The target is TrmO from Nitrososphaerota, a tRNA (N6-threonylcarbamoyladenosine(37)-N6)-methyltransferase, and the chain used here may be a single domain of it. The site spans several strands, a short stretch of helix and the neighbouring loops.

Target sequence: MFVKIGEVIHGFSDDYVRENSGRIEGYVRVFDEYAEGLEGIEEYSHLFLLSFLDKISEDKRRILKIKPRRLLRLGYSEEQLPEVGVLSSDSPIRPNPIGLTLVKLINREKTLLHVYGLDLFNKTPIIDIKPFRETYTTSEFKVPNWVMEYDRKQNRL

The binder is a 66-residue minibinder whose two helices are joined by a long acidic loop.

Starting sequence: QRKERALDFLARAYQYYLKARELAERRENDDDDDDDDDGYGGYDTVDDVDANFRDLHDAVLEYIRQ

Structure prediction before any mutation:
């Protein structure tokens, strides 16, 4: 069981988030009872946000394979969509709908973190924050072709 | 510099808020409420759009009052 320590505040609609995922500026409000946990956080330029994707219904948490429908925007037909395990994707449809988001910390004022790079709906619960460190990087990695194609079209790499 | 960026962001967000509010009004005036359940989320109501922007506005003001 996790506790909610804060929430996302950016004021945009869910549609805007879907269309601008990963490019959203806004705030993470950390609740006052956890404020002491933010000491020193300004010395990091980037943070991981761990969130709970609370709009996923309980019955969808039992789904273990999905077809990544984002590929339809790249010209894939329904018949061309690969079927992949949810743990081999970043789908919110998964046993524990935990979101992992990398953001740039623009600045902090008390319990408000001004950030860039959100891919979360407004008011999404935040359950943890971890600083980004070089230990999370690697210069050599491999992904499935469908991931590579999607990431190239989104101009993320 | 930080206050200016935050206020500039709020101004841009306000323009989007006006458009999002108009869209939400049109959706609420559409008598299509017996349609299929798509299973994930829904669309924002006018009240949601107004509340979301108010939350942002208040957060930005708190942020810059230093």
């Amino acid at each position: 069981m996790f506790v909610k320590i804060g929430e996302v505040i950016h004021g945009f609609s869910d549609d805007y988030v879907r269309e601008n995922s990963g490019r959203i500026e806004g705030y993470v409000r950390v609740f006052d009872e956890y404020a002491e946990g933010l000491e020193g956080i300004e010395e990091y330029s980037h943070l991981f946000l761990l969130s709970f994707l609370d709009k996923i219904s309980e019955d969808k948490r039992r789904i273990l394979k999905i077809k990544p429908r984002r590929l339809l925007r790249l010209g894939y037909s329904e018949e061309q969509l690969p079927e992949v395990g949810v743990l081999s994707s970043d789908s919110p449809i998964r046993p524990n709908p935990i979101g992992l988001t990398l953001v740039k910390l623009i600045n902090r004022e008390k319990t408000l973190l001004h950030v860039y790079g959100l891919d979360l709906f407004n008011k999404t619960p935040i359950i943890d924050i971890k600083p980004f460190r070089e230990t999370y990087t690697t210069s050599e990695f491999k992904v499935p072709n469908w991931v590579m194609e999607y990431d190239r079209k989104q101009n993320r790499l | 510099q930080r206050k200016e960026r935050a206020l500039d962001f709020l101004a841009r967000a306000y323009q989007y808020y006006l458009k999002a509010r108009e869209l939400a009004e049109r959706r609420e005036n559409d008598d299509d409420d017996d349609d299929d359940d798509d299973g994930y989320g829904g669309y924002d109501t006018v009240d949601d759009v107004d509340a979301n922007f108010r939350d942002l506005h208040d957060a930005v003001l708190e942020y810059i009052r230093q």

At the site, the target presents Ile9, Phe12, Tyr27 and Leu112 among charged residues such as Asp14, Asp15, Arg29 and Glu109. All structures and outcomes here are computed, and none has been checked by experiment. Each round mutates the binder and compares the result with the working design, the best one found so far.

Round 1 combines Q1N and A59V. Binder Gln1 has no lasting contact, while Ala59, in the second helix, rests against target Ile9. The pair is predicted to improve binding and becomes the working design. Asn1 remains free, but Val59 reaches target Tyr27 and Leu112 as well as Ile9. Better filling of this hydrophobic patch is the likely reason, although neither mutation is tested alone.

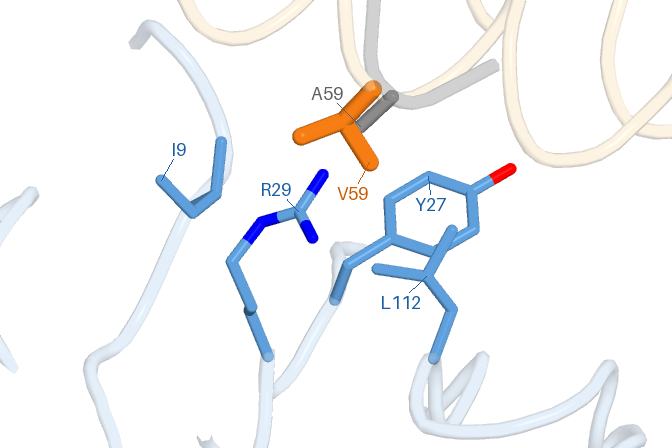
A59V beside target Ile9, Tyr27, Arg29 and Leu112, with the old side chain gray, the new one orange and target residues blue. These views use one predicted model apiece and draw its polar contacts as dashes; some don't hold up in repeat predictions, and the text doesn't count them.

Round 2 makes V60N at the next position, where valine lies against target Tyr27. The variant is inferior by the score and is dropped. Asn60 forms a hydrogen bond to the same tyrosine, which probably does not repay the loss of nonpolar contact and the cost of taking an amide out of water.

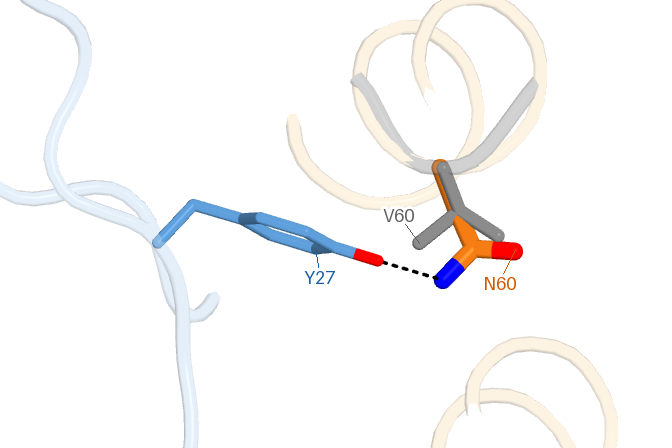
V60N next to target Tyr27.

Round 3 introduces Y16P in the first helix, where the binder's tyrosine meets Phe12 and Tyr16 of the target. The mutation is predicted to be advantageous and is kept. Proline touches the same rings. Elsewhere, binder Asp44 settles against target Asp14 and binder Asn52 gains a hydrogen bond to the target's Phe12 backbone, although binder Asp55 loses its salt bridge to target Lys123. Proline usually strains a helix, but here its compact ring may allow a closer fit.

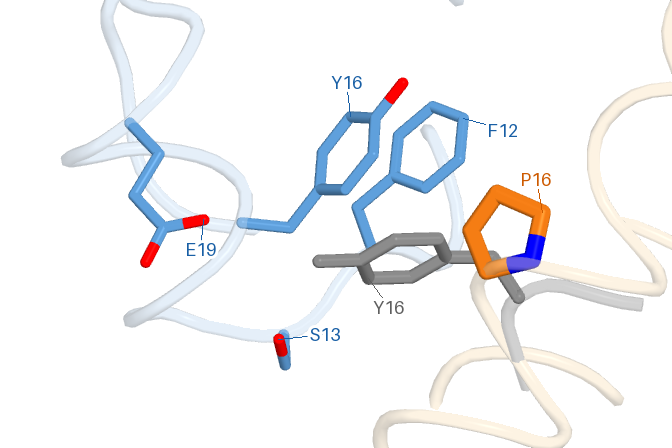
Y16P with target Phe12, Ser13, Tyr16 and Glu19.

In round 4, D38W replaces a loop aspartate that forms a salt bridge with target Arg18. This is predicted to be tolerated, without gain, so the working design stands. Trp38 lies against target Arg69 and Leu72 instead, apparently trading an ion pair for packing of similar worth.

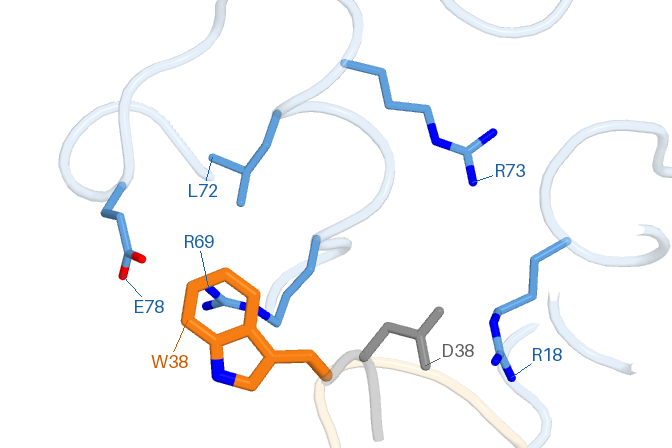
D38W with target Arg18, Arg69, Leu72, Arg73 and Glu78.

Round 5 pairs R2S with D36R. Binder Arg2 touches target Asn107 and forms a salt bridge with Glu109, whereas binder Asp36 has no regular partner. The variant is superior by the score, and both mutations are carried forward. Ser2 hydrogen-bonds to target Asn107 and Glu109, while Arg36 stays unengaged. A short hydroxyl side chain may suit this polar edge, but Arg36 also reduces the loop's negative charge, so the credit cannot be assigned.

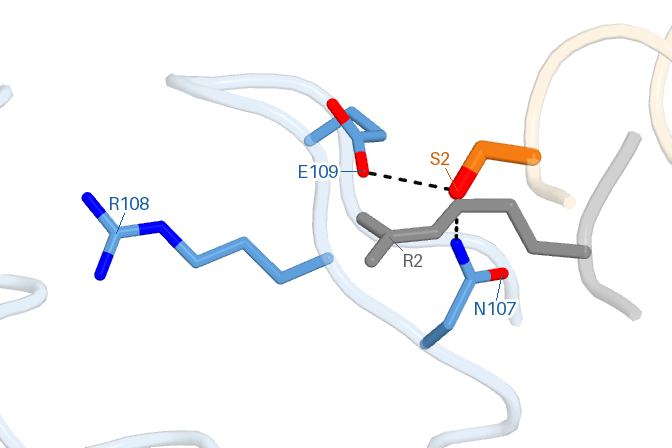
R2S beside target Asn107, Arg108 and Glu109.

Round 6 tries L23S and Y40F. Binder Leu23 only grazes target Asp15. Tyr40, in the binder loop, nestles among target Leu53, Lys55, Ile56, Pro92 and Phe121, and its backbone bonds to target Arg18. Predicted binding is about unchanged, and neither mutation is kept. Ser23 has no steady partner, and Phe40 retains only target Ile56, which suggests that the tyrosine's broad contact adds little.

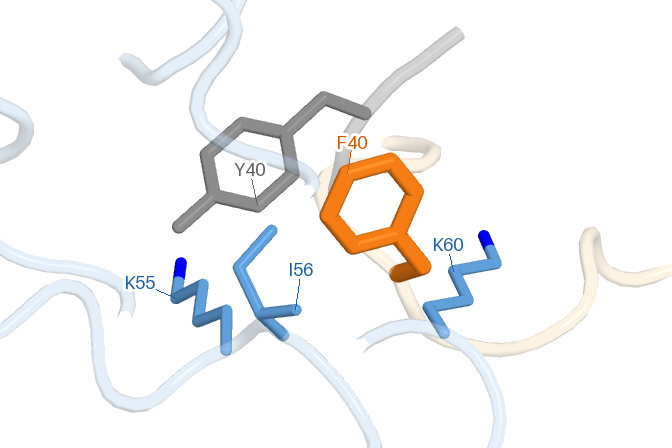
Y40F with target Lys55, Ile56 and Lys60, the old binder overlaid on the new pose.

Round 7 reverses a loop charge with D44K. Binder Asp44 sits against target Ser13 and Asp14 and hydrogen-bonds to the backbone of Asp14 and Asp15, close to their negative side chains. The mutation is predicted to impair binding severely and is rejected. Lys44 finds no stable contact, and the backbone bond from binder Gly42 to target Arg18 also disappears. A carboxylate can accept hydrogen bonds from backbone NH groups and lysine cannot, so those bonds probably matter more than the nearby repulsion.

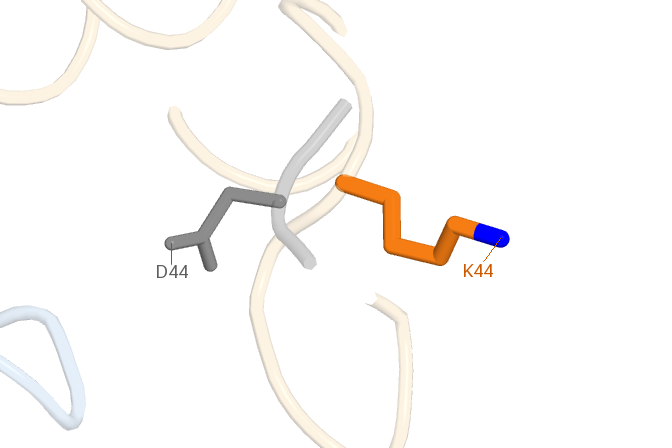
D44K with the old binder overlaid on the new pose and no target residue near enough to draw.

In round 8, A6L enlarges a first-helix alanine that just brushes target Tyr27. The variant is level with the working design by the score and is set aside. Leu6 does lean on the ring, but binder Arg5 leaves target Ile106 and binder Ser2 loses its bond to target Asn107. The gains and losses may cancel.

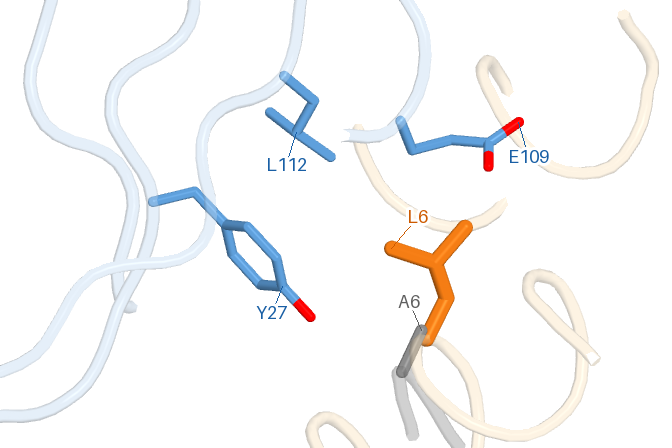
A6L near target Tyr27, Glu109 and Leu112.

Round 9 makes S2Q, replacing the serine that bonds to target Asn107 and Glu109. The prediction is that this impairs binding, so serine stays. Gln2 touches target Asn107 but makes neither hydrogen bond. Taken with the earlier arginine, this suggests that a short side chain places its polar group better here than a long one.

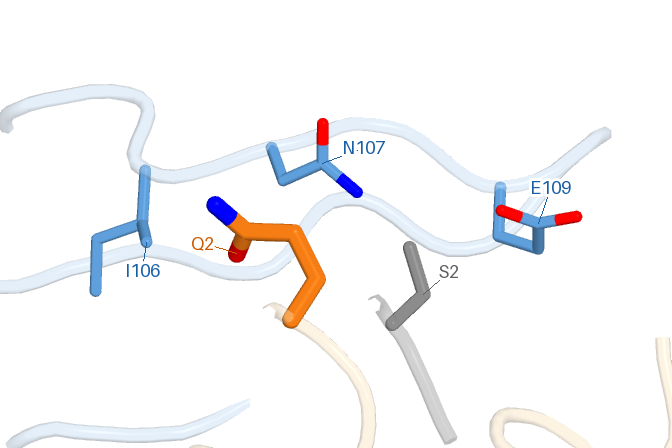
S2Q beside target Ile106, Asn107 and Glu109.

Round 10 tests G41S, at a loop glycine in marginal contact with target Arg18, Lys55 and Phe121. The mutation is predicted to be neutral and is not adopted. Ser41 makes no lasting contact, and its neighbour Tyr40 lets go of target Arg18 and Leu53. This stretch of loop seems able to shift at little cost.

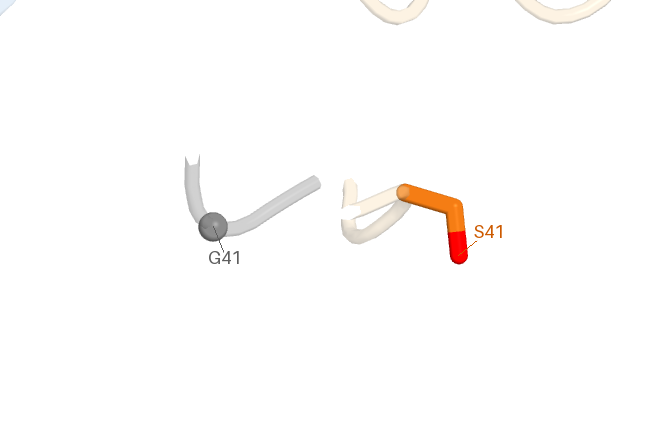
G41S with the old binder overlaid on the new pose and no target residue within drawing range.

In round 11, R27Q alters a first-helix arginine that forms a salt bridge with target Asp15. The score hardly moves, and arginine is retained. Gln27 hydrogen-bonds to the same aspartate, so a neutral donor appears to serve as well as a charged one.

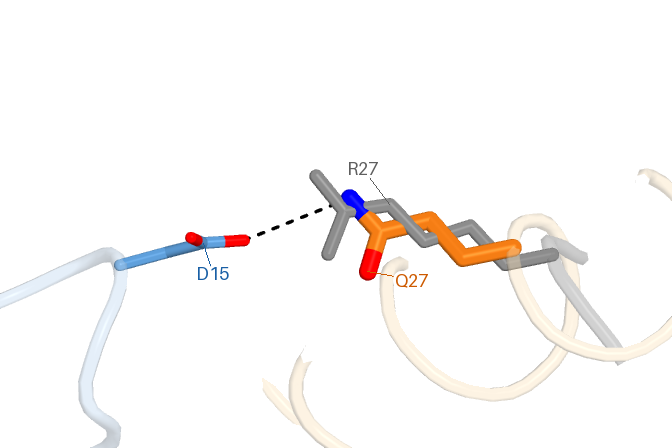
R27Q next to target Asp15.

Round 12 makes P16R, where the proline sits against target Phe12 and Tyr16. This is predicted to be highly damaging and is discarded. Arg16 still touches both rings, but binder Asp44 loses its packing with target Asp14 and its bond to the Asp15 backbone. Tyrosine, proline and arginine all have the same partners here, so proline's advantage may lie in how it lets the nearby loop seat.

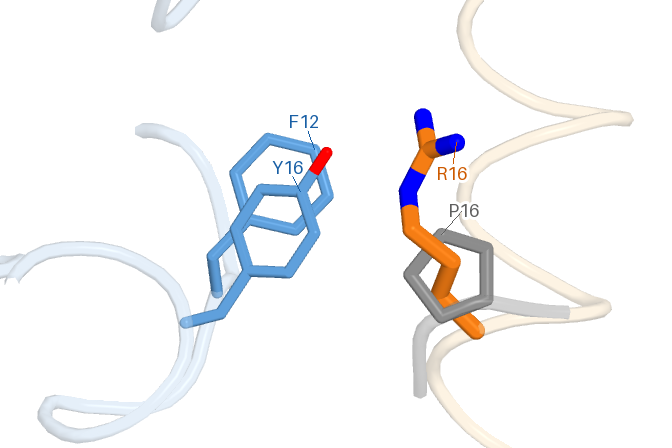
P16R with target Phe12 and Tyr16.

Round 13 applies R12M to an arginine that pairs with target Glu25. Methionine is predicted to be tolerated but brings no benefit, and the working design is unchanged. Met12 has no persistent contact, while binder Arg5 takes up a salt bridge with target Glu25, which may compensate.

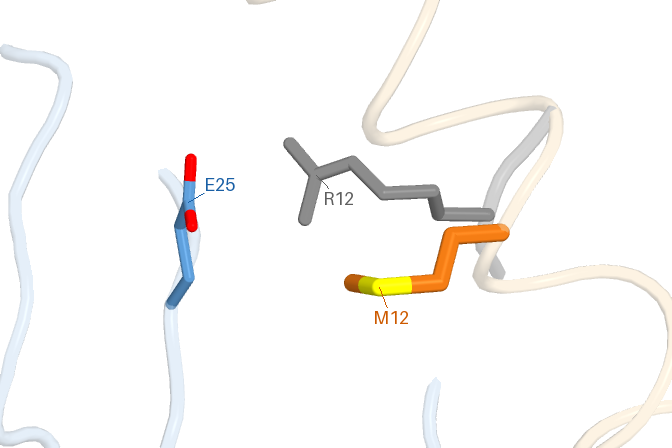
R12M near target Glu25.

In round 14, Y63I changes a second-helix tyrosine that at this stage touches and hydrogen-bonds to target Glu109. The mutation is predicted to improve binding and enters the working design. Ile63 contacts target Tyr27 and Leu112 as well as Glu109, and binder Val59 regains a contact with Tyr27 that had lapsed in round 5. The smaller, branched side chain probably fits this hydrophobic patch better than the ring.

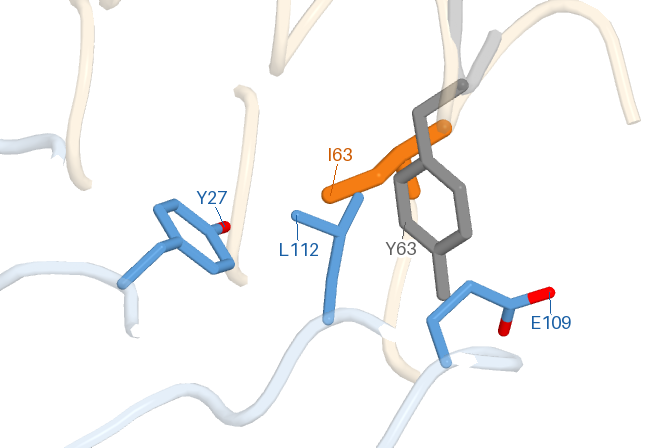
Y63I among target Tyr27, Glu109 and Leu112.

Round 15 combines F9Y and N52K. Binder Phe9 lies across target Phe12, Glu25, Gly26 and Tyr27. Binder Asn52 touches target Gly11 and hydrogen-bonds to target Asn122 and the Phe12 backbone. The variant is far inferior by the score and is dropped. It cannot be placed reliably on the target, so its contacts are unknown. An added hydroxyl could crowd position 9, or lysine could break the amide's bonds, but the pair does not reveal which is responsible.

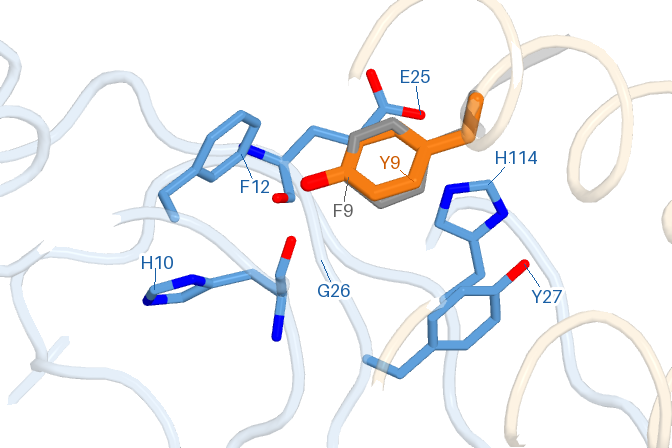
F9Y overlaid on the earlier design's pose, with target His10, Phe12, Glu25, Gly26, Tyr27 and His114.

Round 16 joins L23M with E62Q. Binder Leu23 skims target Asp15, and binder Glu62 forms a salt bridge with target Arg29. Together they are predicted to be tolerated, with no advantage, and are left behind. Met23 is as peripheral as the leucine, and Gln62 gives up the salt bridge for a faint contact with target Leu112. Neither position appears to carry much weight.

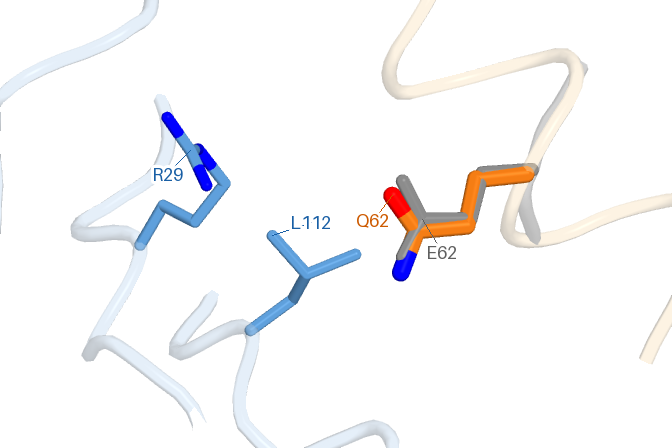
E62Q with target Arg29 and Leu112.

In round 17, Y40E replaces the loop tyrosine, which now rests on target Lys55, Ile56 and Phe121 and hydrogen-bonds to Arg18 and the Lys55 backbone. Predicted binding stays about the same, so tyrosine remains. Glu40 keeps only the bond from its own backbone to target Arg18. As with phenylalanine, the inference is that this side chain's packing is dispensable.

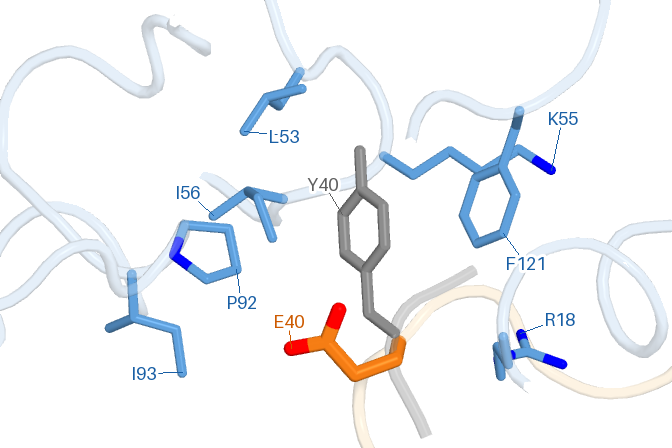
Y40E with target residues including Arg18, Lys55, Ile56 and Phe121.

Round 18 makes V59N, where valine contacts target Ile9, Tyr27 and Leu112. The mutation is predicted to be damaging and is not kept. Asn59 still touches target Ile9 and adds a hydrogen bond to target Arg29, but leaves Tyr27 and Leu112. As at binder position 60, a polar bond seems a poor substitute for hydrophobic contact.

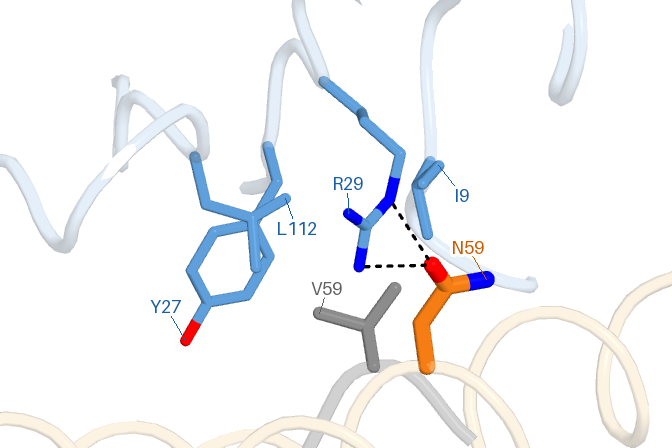
V59N beside target Ile9, Tyr27, Arg29 and Leu112.

Round 19 tests E62Q alone, at the glutamate paired with target Arg29. It is neither superior nor inferior by the score, and glutamate stays. Gln62 again only brushes target Leu112, supporting the view that this salt bridge contributes little.

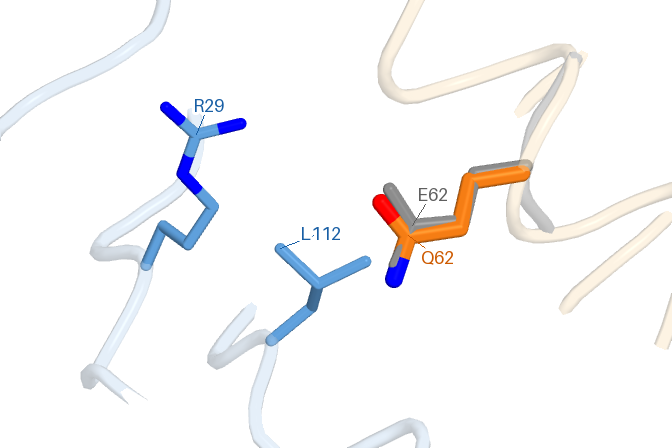
The single mutation E62Q near target Arg29 and Leu112.

The best design overall is the one from round 14, carrying Q1N, R2S, Y16P, D36R, A59V and Y63I. It is far superior to the start by the score, and its interface is predicted with confidence.

Final sequence: NSKERALDFLARAYQPYLKARELAERRENDDDDDDRDDGYGGYDTVDDVDANFRDLHDVVLEIIRQ

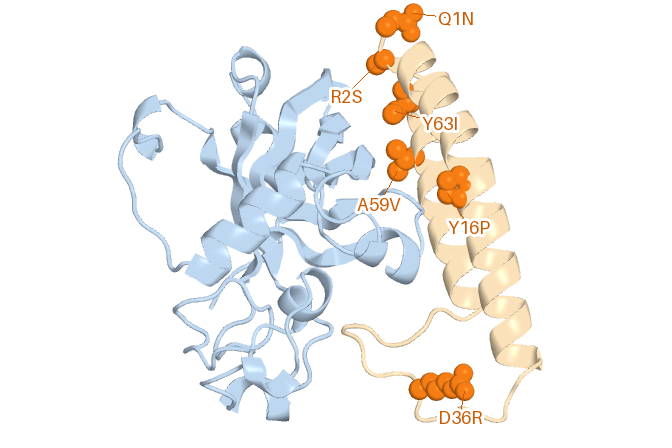
The final complex, with the target pale blue, the binder pale orange and side chains that differ from the start as orange spheres.

The predictions favor a binder that covers the target's Ile9, Tyr27 and Leu112 with branched hydrophobic side chains, namely Val59 and Ile63, with valine kept at 60. Against target Phe12 and Tyr16 they prefer compact Pro16 to tyrosine or arginine. They also favor short polar side chains in specific places: Asp44 to bond to the backbone of target Asp14 and Asp15, and Ser2 beside target Glu109. Binder Phe9 and Asn52 are best preserved, though they have only been changed together.

The choices to avoid, on these predictions, are asparagine at binder positions 59 and 60, glutamine at 2, and above all arginine at 16, lysine at 44 and the F9Y and N52K pair. There is more freedom at binder positions 6, 23, 38, 40 and 41, and the salt bridges from 12, 27 and 62 can each be given up singly with little change in predicted binding.